The binder covers a patch of strands and adjoining loops, part hydrophobic and part charged, on a carboxypeptidase regulatory-like domain-containing protein from an Acidobacteriota bacterium. All structures here are computed, and each effect on binding is a prediction from the modelled interface, not a measurement.

Target sequence: MVAGQPPATMLFQGMKTLRFFLLAFSLTTSFAQTKPEVTISPAKVQHSGHVDLRGTGFTPKANVYSHLRRPDGTEFPVLSMMTNDRGEFTHDIDTLILSAGTYEVWVVDESAKTSSNVALFEVTLEQQ

Starting minibinder, 81 residues: MKTYYVKLYYLLKGEEEYNKLPLEEYEAKSPRQAVKKAAKLLAGHPDADVAAEVWDADDDPDFSKPETFYADNPKFDKLDD

Modelled complex:
Amino acid sequence: MVAGQPPATMLFQGMKTLRFFLLAFSLTTSFAQTKPEVTISPAKVQHSGHVDLRGTGFTPKANVYSHLRRPDGTEFPVLSMMTNDRGEFTHDIDTLILSAGTYEVWVVDESAKTSSNVALFEVTLEQQ
Amino acid sequence: MKTYYVKLYYLLKGEEEYNKLPLEEYEAKSPRQAVKKAAKLLAGHPDADVAAEVWDADDDPDFSKPETFYADNPKFDKLDD
Repeated sequence: MVAGQPPATMLFQGMKTLRFFLLAFSLTTSFAQTKPEVTISPAKVQHSGHVDLRGTGFTPKANVYSHLRRPDGTEFPVLSMMTNDRGEFTHDIDTLILSAGTYEVWVVDESAKTSSNVALFEVTLEQQ
Repeated sequence: MKTYYVKLYYLLKGEEEYNKLPLEEYEAKSPRQAVKKAAKLLAGHPDADVAAEVWDADDDPDFSKPETFYADNPKFDKLDD
């Protein structure tokens, strides 16, 4: 005489395990944070030109801090600027009164405690 | 003529911390001219490193699109506008 009673308990265990796993996966995706990135265009500019610095992946509507390092390795004063609703910014670097050389720029997201990549641009001298 | 907001930063020689001036409004023909006008506030600091942010008051209500300027010394006399 054989009674087949055990299968229902195993089905419930499987369903609970699946839901718990999906919840953990959902929590993991809520931690997903876009890495802040900056890009420079153009990367080579004549003296008295303009370079666009564009930022994405920053905290929305937050202060971010733009660093610029000179060719000699020293830094200019750090700028504070705001991101828009999408965590983005655009700013134009006017190169008129910059010396020739290669500059490094990066932007710090203080509220997320992260820094962007380092972007490079070169200022060249123009003979007239 | 347009209305620009300008924010100046300066770092005195030998110091590690920069100073920020309050945001000020200027009437100017261009961002370069607006910075040139604002830089007169730094006439007492001829050897400071300077950075400036300029926003077009009409075009950038969110302050997310500044034009920026950097100078080793106050070289703003060389701004052509």

At the start, the binder's fifth strand pairs with the target backbone at Asp92 and Asp94. Binder Tyr70 lies against target Leu68, Phe76, Leu79 and Ile93, and a following binder loop covers target Leu96 and Ile97. Each mutant is built on and compared with the template, meaning the best design so far. All edits are to the binder.

Once Lys65 is changed to Leu and Phe76 to Leu, the binder is predicted to grip the target far more loosely than the template does. In the template, these loop residues graze target Thr90 and rest on target Ile97, respectively. The mutant has no reliable pose, so the lost charge cannot be weighed against the lost aromatic ring.

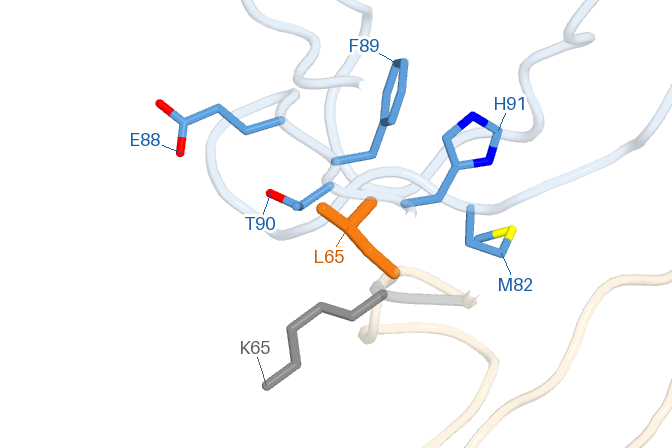
Lys65 to Leu, overlaid on the template's pose near target Glu88, Thr90 and His91, with the old side chain gray, the new one orange and target residues blue. Here and below, any dashes link polar atoms that lie close in one sampled model; the description keeps to bonds found in a majority of the models.

The Tyr9 to Trp mutant is predicted to bind worse. Both rings, on the binder's first strand, contact target Leu79, but Trp lacks the hydrogen bond that Tyr makes to the backbone of target Ser80. The larger ring may fit poorly here while offering no replacement for the hydroxyl.

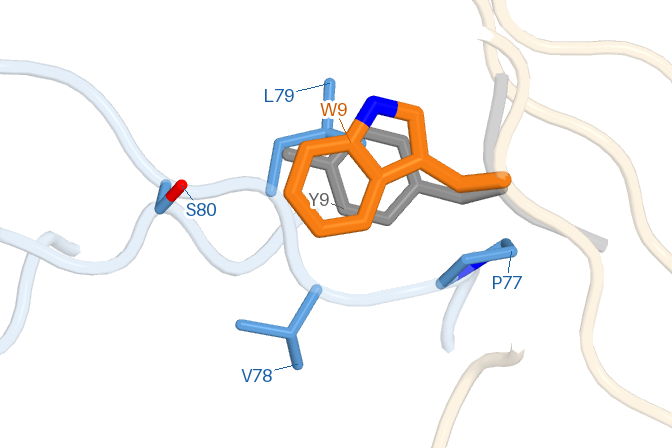
Tyr9 to Trp beside target Pro77, Val78, Leu79 and Ser80.

For predicted binding, combining Tyr9 to Trp with Pro66 to Val is harmful. Trp9 reaches target Pro77 as well as Leu79, but again misses Ser80. Val66, in the fifth strand, keeps the proline's contact with target His91 and backbone bond to target Asp92. Since Trp9 is unfavorable alone, it could account for the decline.

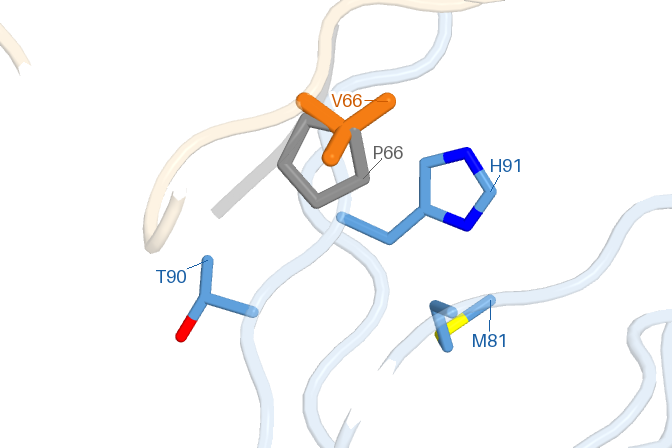
Pro66 to Val beside target Met81, Thr90 and His91.

Leu11 to Phe with Leu79 to Gln appears severely detrimental to predicted binding. Binder Leu11, in the first strand, only skims target Pro77, whereas binder Leu79 lies on target Leu96 and Ile97. A polar Gln plausibly suits that hydrophobic pair badly, but the mutant cannot be placed with confidence and neither edit is isolated.

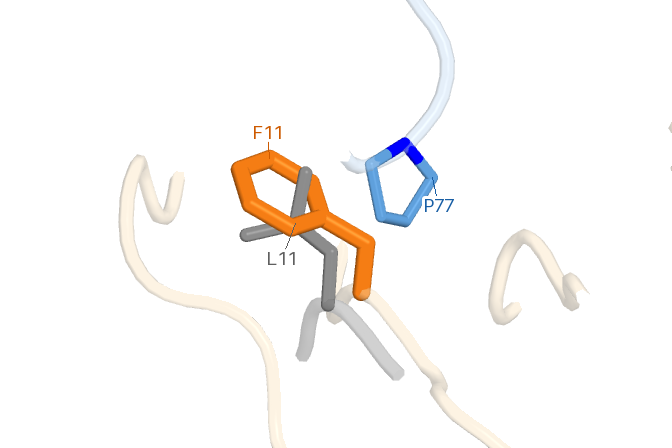
Leu11 to Phe near target Pro77.

Glu67 to His leaves the binder's modelled hold on the target tighter. The glutamate, in the pairing strand, sits close to target Asp92 and Asp94, all negatively charged. The largely neutral His only brushes Asp92, so relief of repulsion is the likely benefit. Elsewhere, binder Phe63 gains packing and a backbone bond with target Met82, while binder Ala51 leaves target Leu79. This mutant becomes the template.

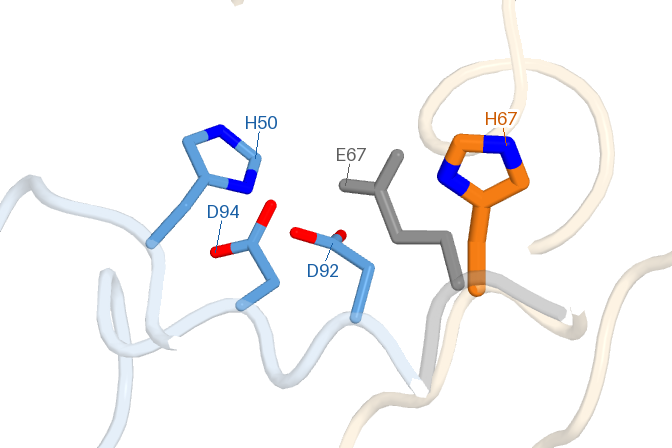
Glu67 to His beside target His50, Asp92 and Asp94.

Set against the new template, the mutant carrying Ala51 to Tyr and Pro66 to Gln has far inferior predicted binding. Ala51, in the fourth strand, had fitted against target Pro77, while Pro66 had touched target Met81 and paired with Asp92. Tyr may be too large for the alanine's space, although without a dependable pose either edit could be responsible.

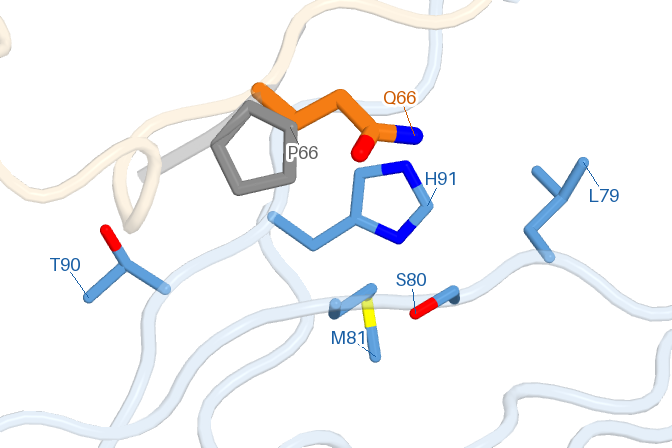
Pro66 to Gln near target Met81, Thr90 and His91.

With Tyr9 changed to Trp and Thr68 to Gln, the binder is expected to grip more loosely than the template. Gln68 retains the fifth strand's backbone pairing and extends to target Ile93, though it gives up the threonine's additional bond to the Asp92 backbone. Trp9 once more lacks the bond to target Ser80, and as a known liability it obscures any effect of Gln68.

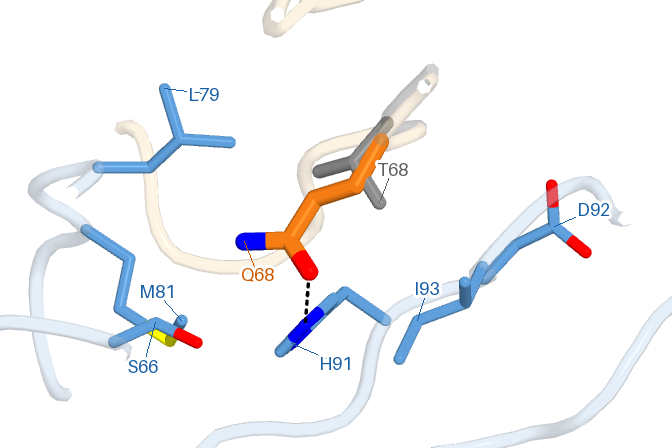
Thr68 to Gln among target Ser66, Leu79, His91, Asp92 and Ile93.

The mutant with Pro66 to Val alone is predicted to bind better. Val66 keeps the backbone bond to target Asp92, adds one to Thr90 and lies against His91. Unlike proline, valine has a backbone NH to donate and favors strands, which probably helps extend the pairing. Neighboring binder Lys65 gains a salt bridge to target Asp52, while binder Phe63 releases target Met82. Val66 joins His67 in the template.

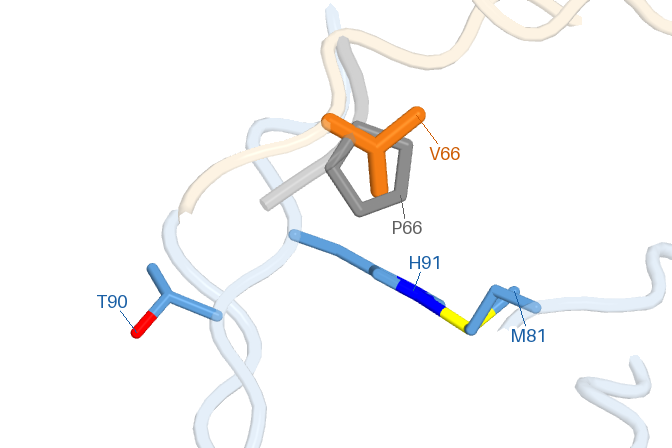
Pro66 to Val next to target Met81, Thr90 and His91.

For computed binding, Tyr18 to Ser together with Thr68 to Gln is beneficial. The small Ser18 gives up most of the loop tyrosine's contact with target Pro77 and Val78. Gln68 stays on target Leu79 and His91, hydrogen-bonds to His91 and reaches Ile93. Its length may fill this partly polar site better, but the credit cannot be divided between the edits. Both are carried forward.

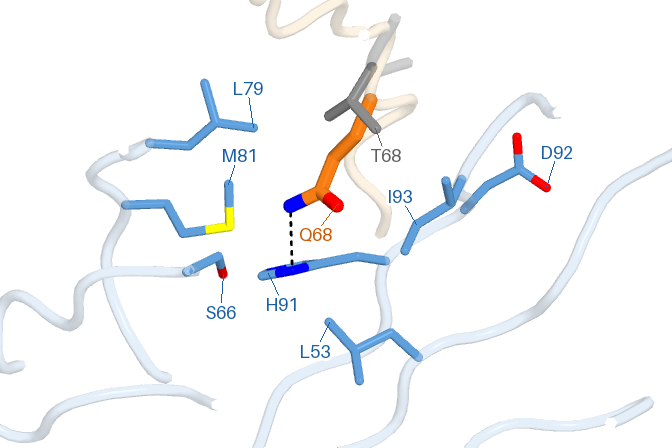
Thr68 to Gln among target Leu53, Ser66, Leu79, His91 and Ile93.

Arg32 to Tyr appears strongly detrimental in the prediction. From the binder's first helix, Arg32 forms a salt bridge with target Asp94 and leans on Leu96. Tyr keeps Leu96 and adds Ile97 but cannot pair charges with the aspartate. The extra hydrophobic contact seems a poor exchange for the salt bridge.

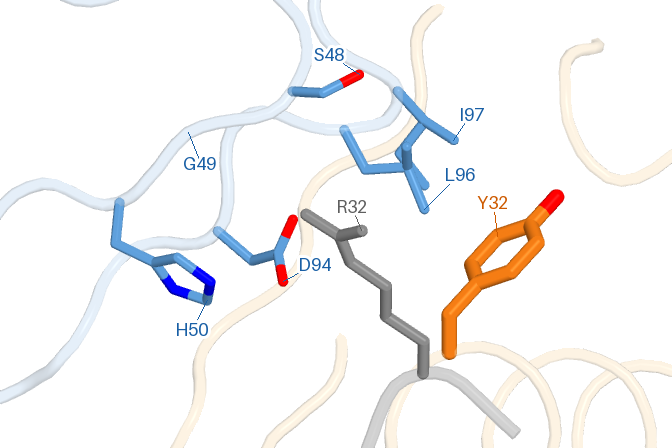
Arg32 to Tyr near target Gly49, Asp94, Leu96 and Ile97.

Asn19 to Lys leaves the predicted hold about as it was. Neither side chain, on the binder's second strand, makes lasting contact with the target, so the added charge presumably has no partner there. The template is unchanged.

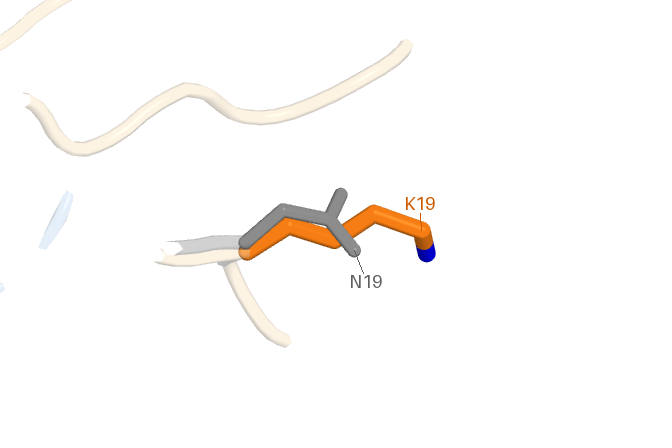
Asn19 to Lys, with no target residue near enough to be drawn.

Compared with the template, the Tyr70 to Phe mutant is practically indistinguishable in predicted binding. Phe occupies the same cluster of target Leu68, Phe76, Leu79 and Ile93, suggesting that the hydroxyl contributes little. The template keeps Tyr.

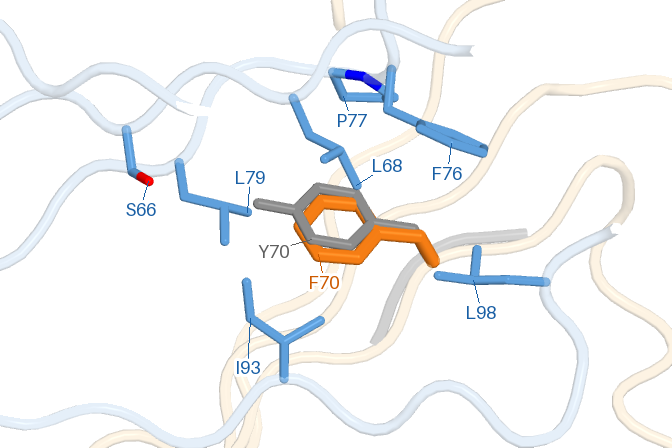
Tyr70 to Phe against target Leu68, Phe76, Leu79 and Ile93.

Once Tyr70 is changed to Ile, the binder is predicted to grip far more loosely. Ile still touches target Leu68 and Phe76 but loses Leu79 and Ile93. Taken with the Phe result, this implies that hydrophobicity is not enough and that an aromatic ring's reach is needed to span the cluster.

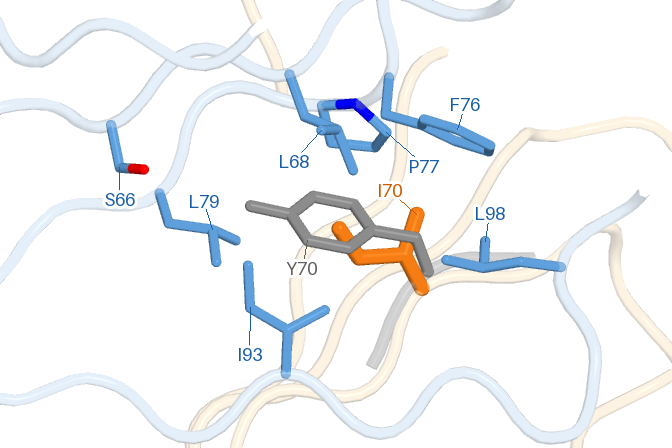
Tyr70 to Ile near target Leu68, Phe76, Leu79 and Ile93.

The mutant combining Tyr9 to Val and Pro61 to Tyr is predicted to bind about as well as the template. Val9 touches target Pro77 but loses Leu79 and the Ser80 bond, while binder Glu53 picks up a bond to the Ser80 backbone, perhaps compensating. Loop position 61 stays clear of the target with either residue. The Tyr9 hydrogen bond thus seems dispensable in this setting, hinting that bulk is part of the trouble with Trp. Neither edit is kept.

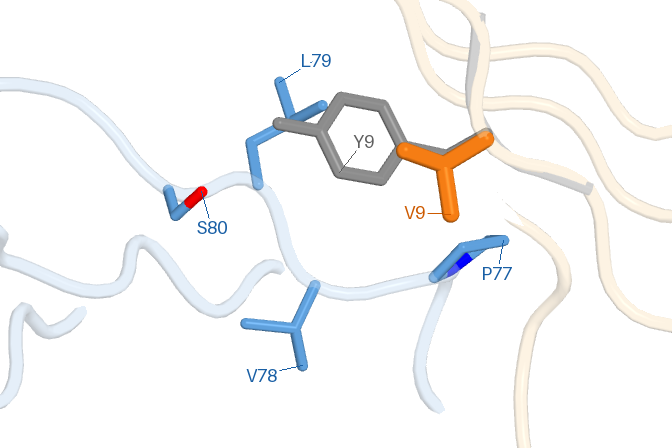
Tyr9 to Val beside target Pro77, Val78, Leu79 and Ser80.

For predicted binding, Tyr10 to Phe with Leu79 to Phe is beneficial. Position 10, in the first strand, only grazes target Pro77 before and after. Binder Phe79 covers target Leu96 and Ile97 as the leucine did, and binder Glu53 gains a bond to the backbone of target Ser80. The broader ring may cover the hydrophobic pair more fully, though the edits are not separated. Both enter the template.

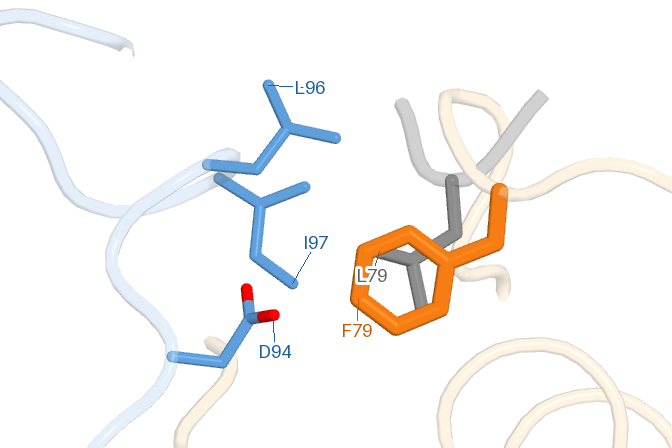
Leu79 to Phe near target Asp94, Leu96 and Ile97.

Pro61 to Tyr on its own appears severely detrimental to modelled binding. Neither residue steadily contacts the target, yet binder Ser64 now meets target Thr83 and Asn84, and binder Glu53 loses its bond to Ser80. Removing the proline may rearrange the loop. The contacts do not explain the size of the loss, however, or why the same edit was tolerated alongside Val9 on the previous template.

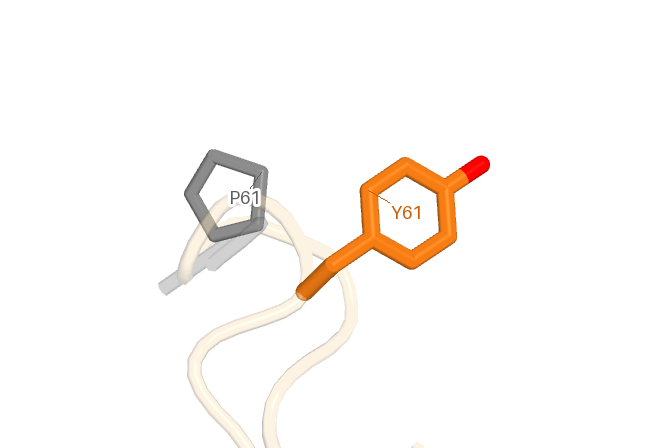
Pro61 to Tyr, with the old binder overlaid on the new pose and no target residue near enough to be drawn.

Pro61 to Tyr with Phe63 to Pro leaves the predicted hold much looser. Both loop positions, previously free of the target, now engage it: Tyr61 at target Met82, and Pro63 at target Thr83, Asn84, Phe89 and the Thr90 backbone. Meanwhile, binder Tyr9 and Glu53 both lose their bonds to target Ser80. The new contacts may come at the cost of the established fit, although Tyr61 alone already fares very poorly on this template.

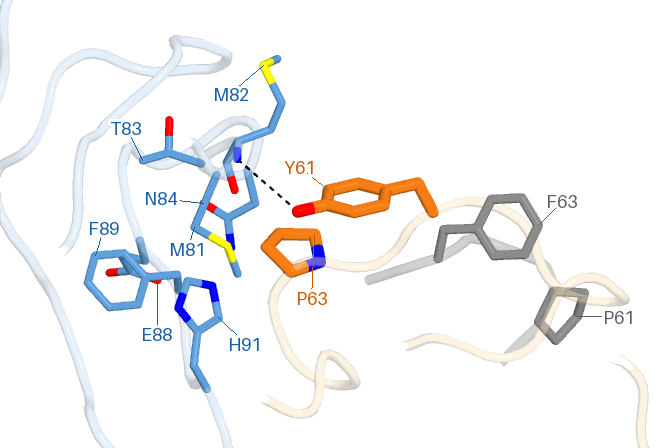
Phe63 to Pro and Pro61 to Tyr near target Met82, Thr83, Asn84 and Phe89, with the old binder overlaid on the new pose.

The best design overall carries Tyr10 to Phe, Tyr18 to Ser, Pro66 to Val, Glu67 to His, Thr68 to Gln and Leu79 to Phe. It is predicted to bind far better than the starting design, with a confidently modelled interface.

Final sequence: MKTYYVKLYFLLKGEEESNKLPLEEYEAKSPRQAVKKAAKLLAGHPDADVAAEVWDADDDPDFSKVHQFYADNPKFDKFDD

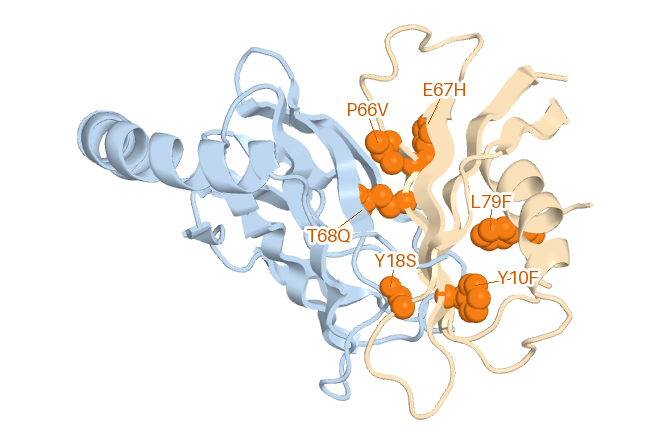
The final complex, with the target pale blue, the binder pale orange and the side chains that differ from the start as orange spheres.

The predictions favor a binder that pairs a strand with the target backbone around Asp92 and Asp94 and complements those acidic side chains. This means a strand-forming Val at binder position 66, His in place of an acid at 67, and a positive Arg at 32 facing target Asp94. They also favor an aromatic ring at binder position 70, either Tyr or Phe, across target Leu68, Phe76, Leu79 and Ile93. Gln68 and Phe79 belong to the best design, though each is supported only as part of a pair of edits.

Around this core, the best design covers target Leu96 and Ile97 with binder Phe76 and Phe79, keeps the small binder Ala51 against target Pro77, and bridges target Arg70 with binder Asp49 and Asp72. Binder Tyr9 and Glu53 bond to the backbone of target Ser80. The predictions argue against Trp at binder position 9, Tyr at 32, Glu at 67, Ile at 70 and, in the best design, replacing Pro61 with Tyr.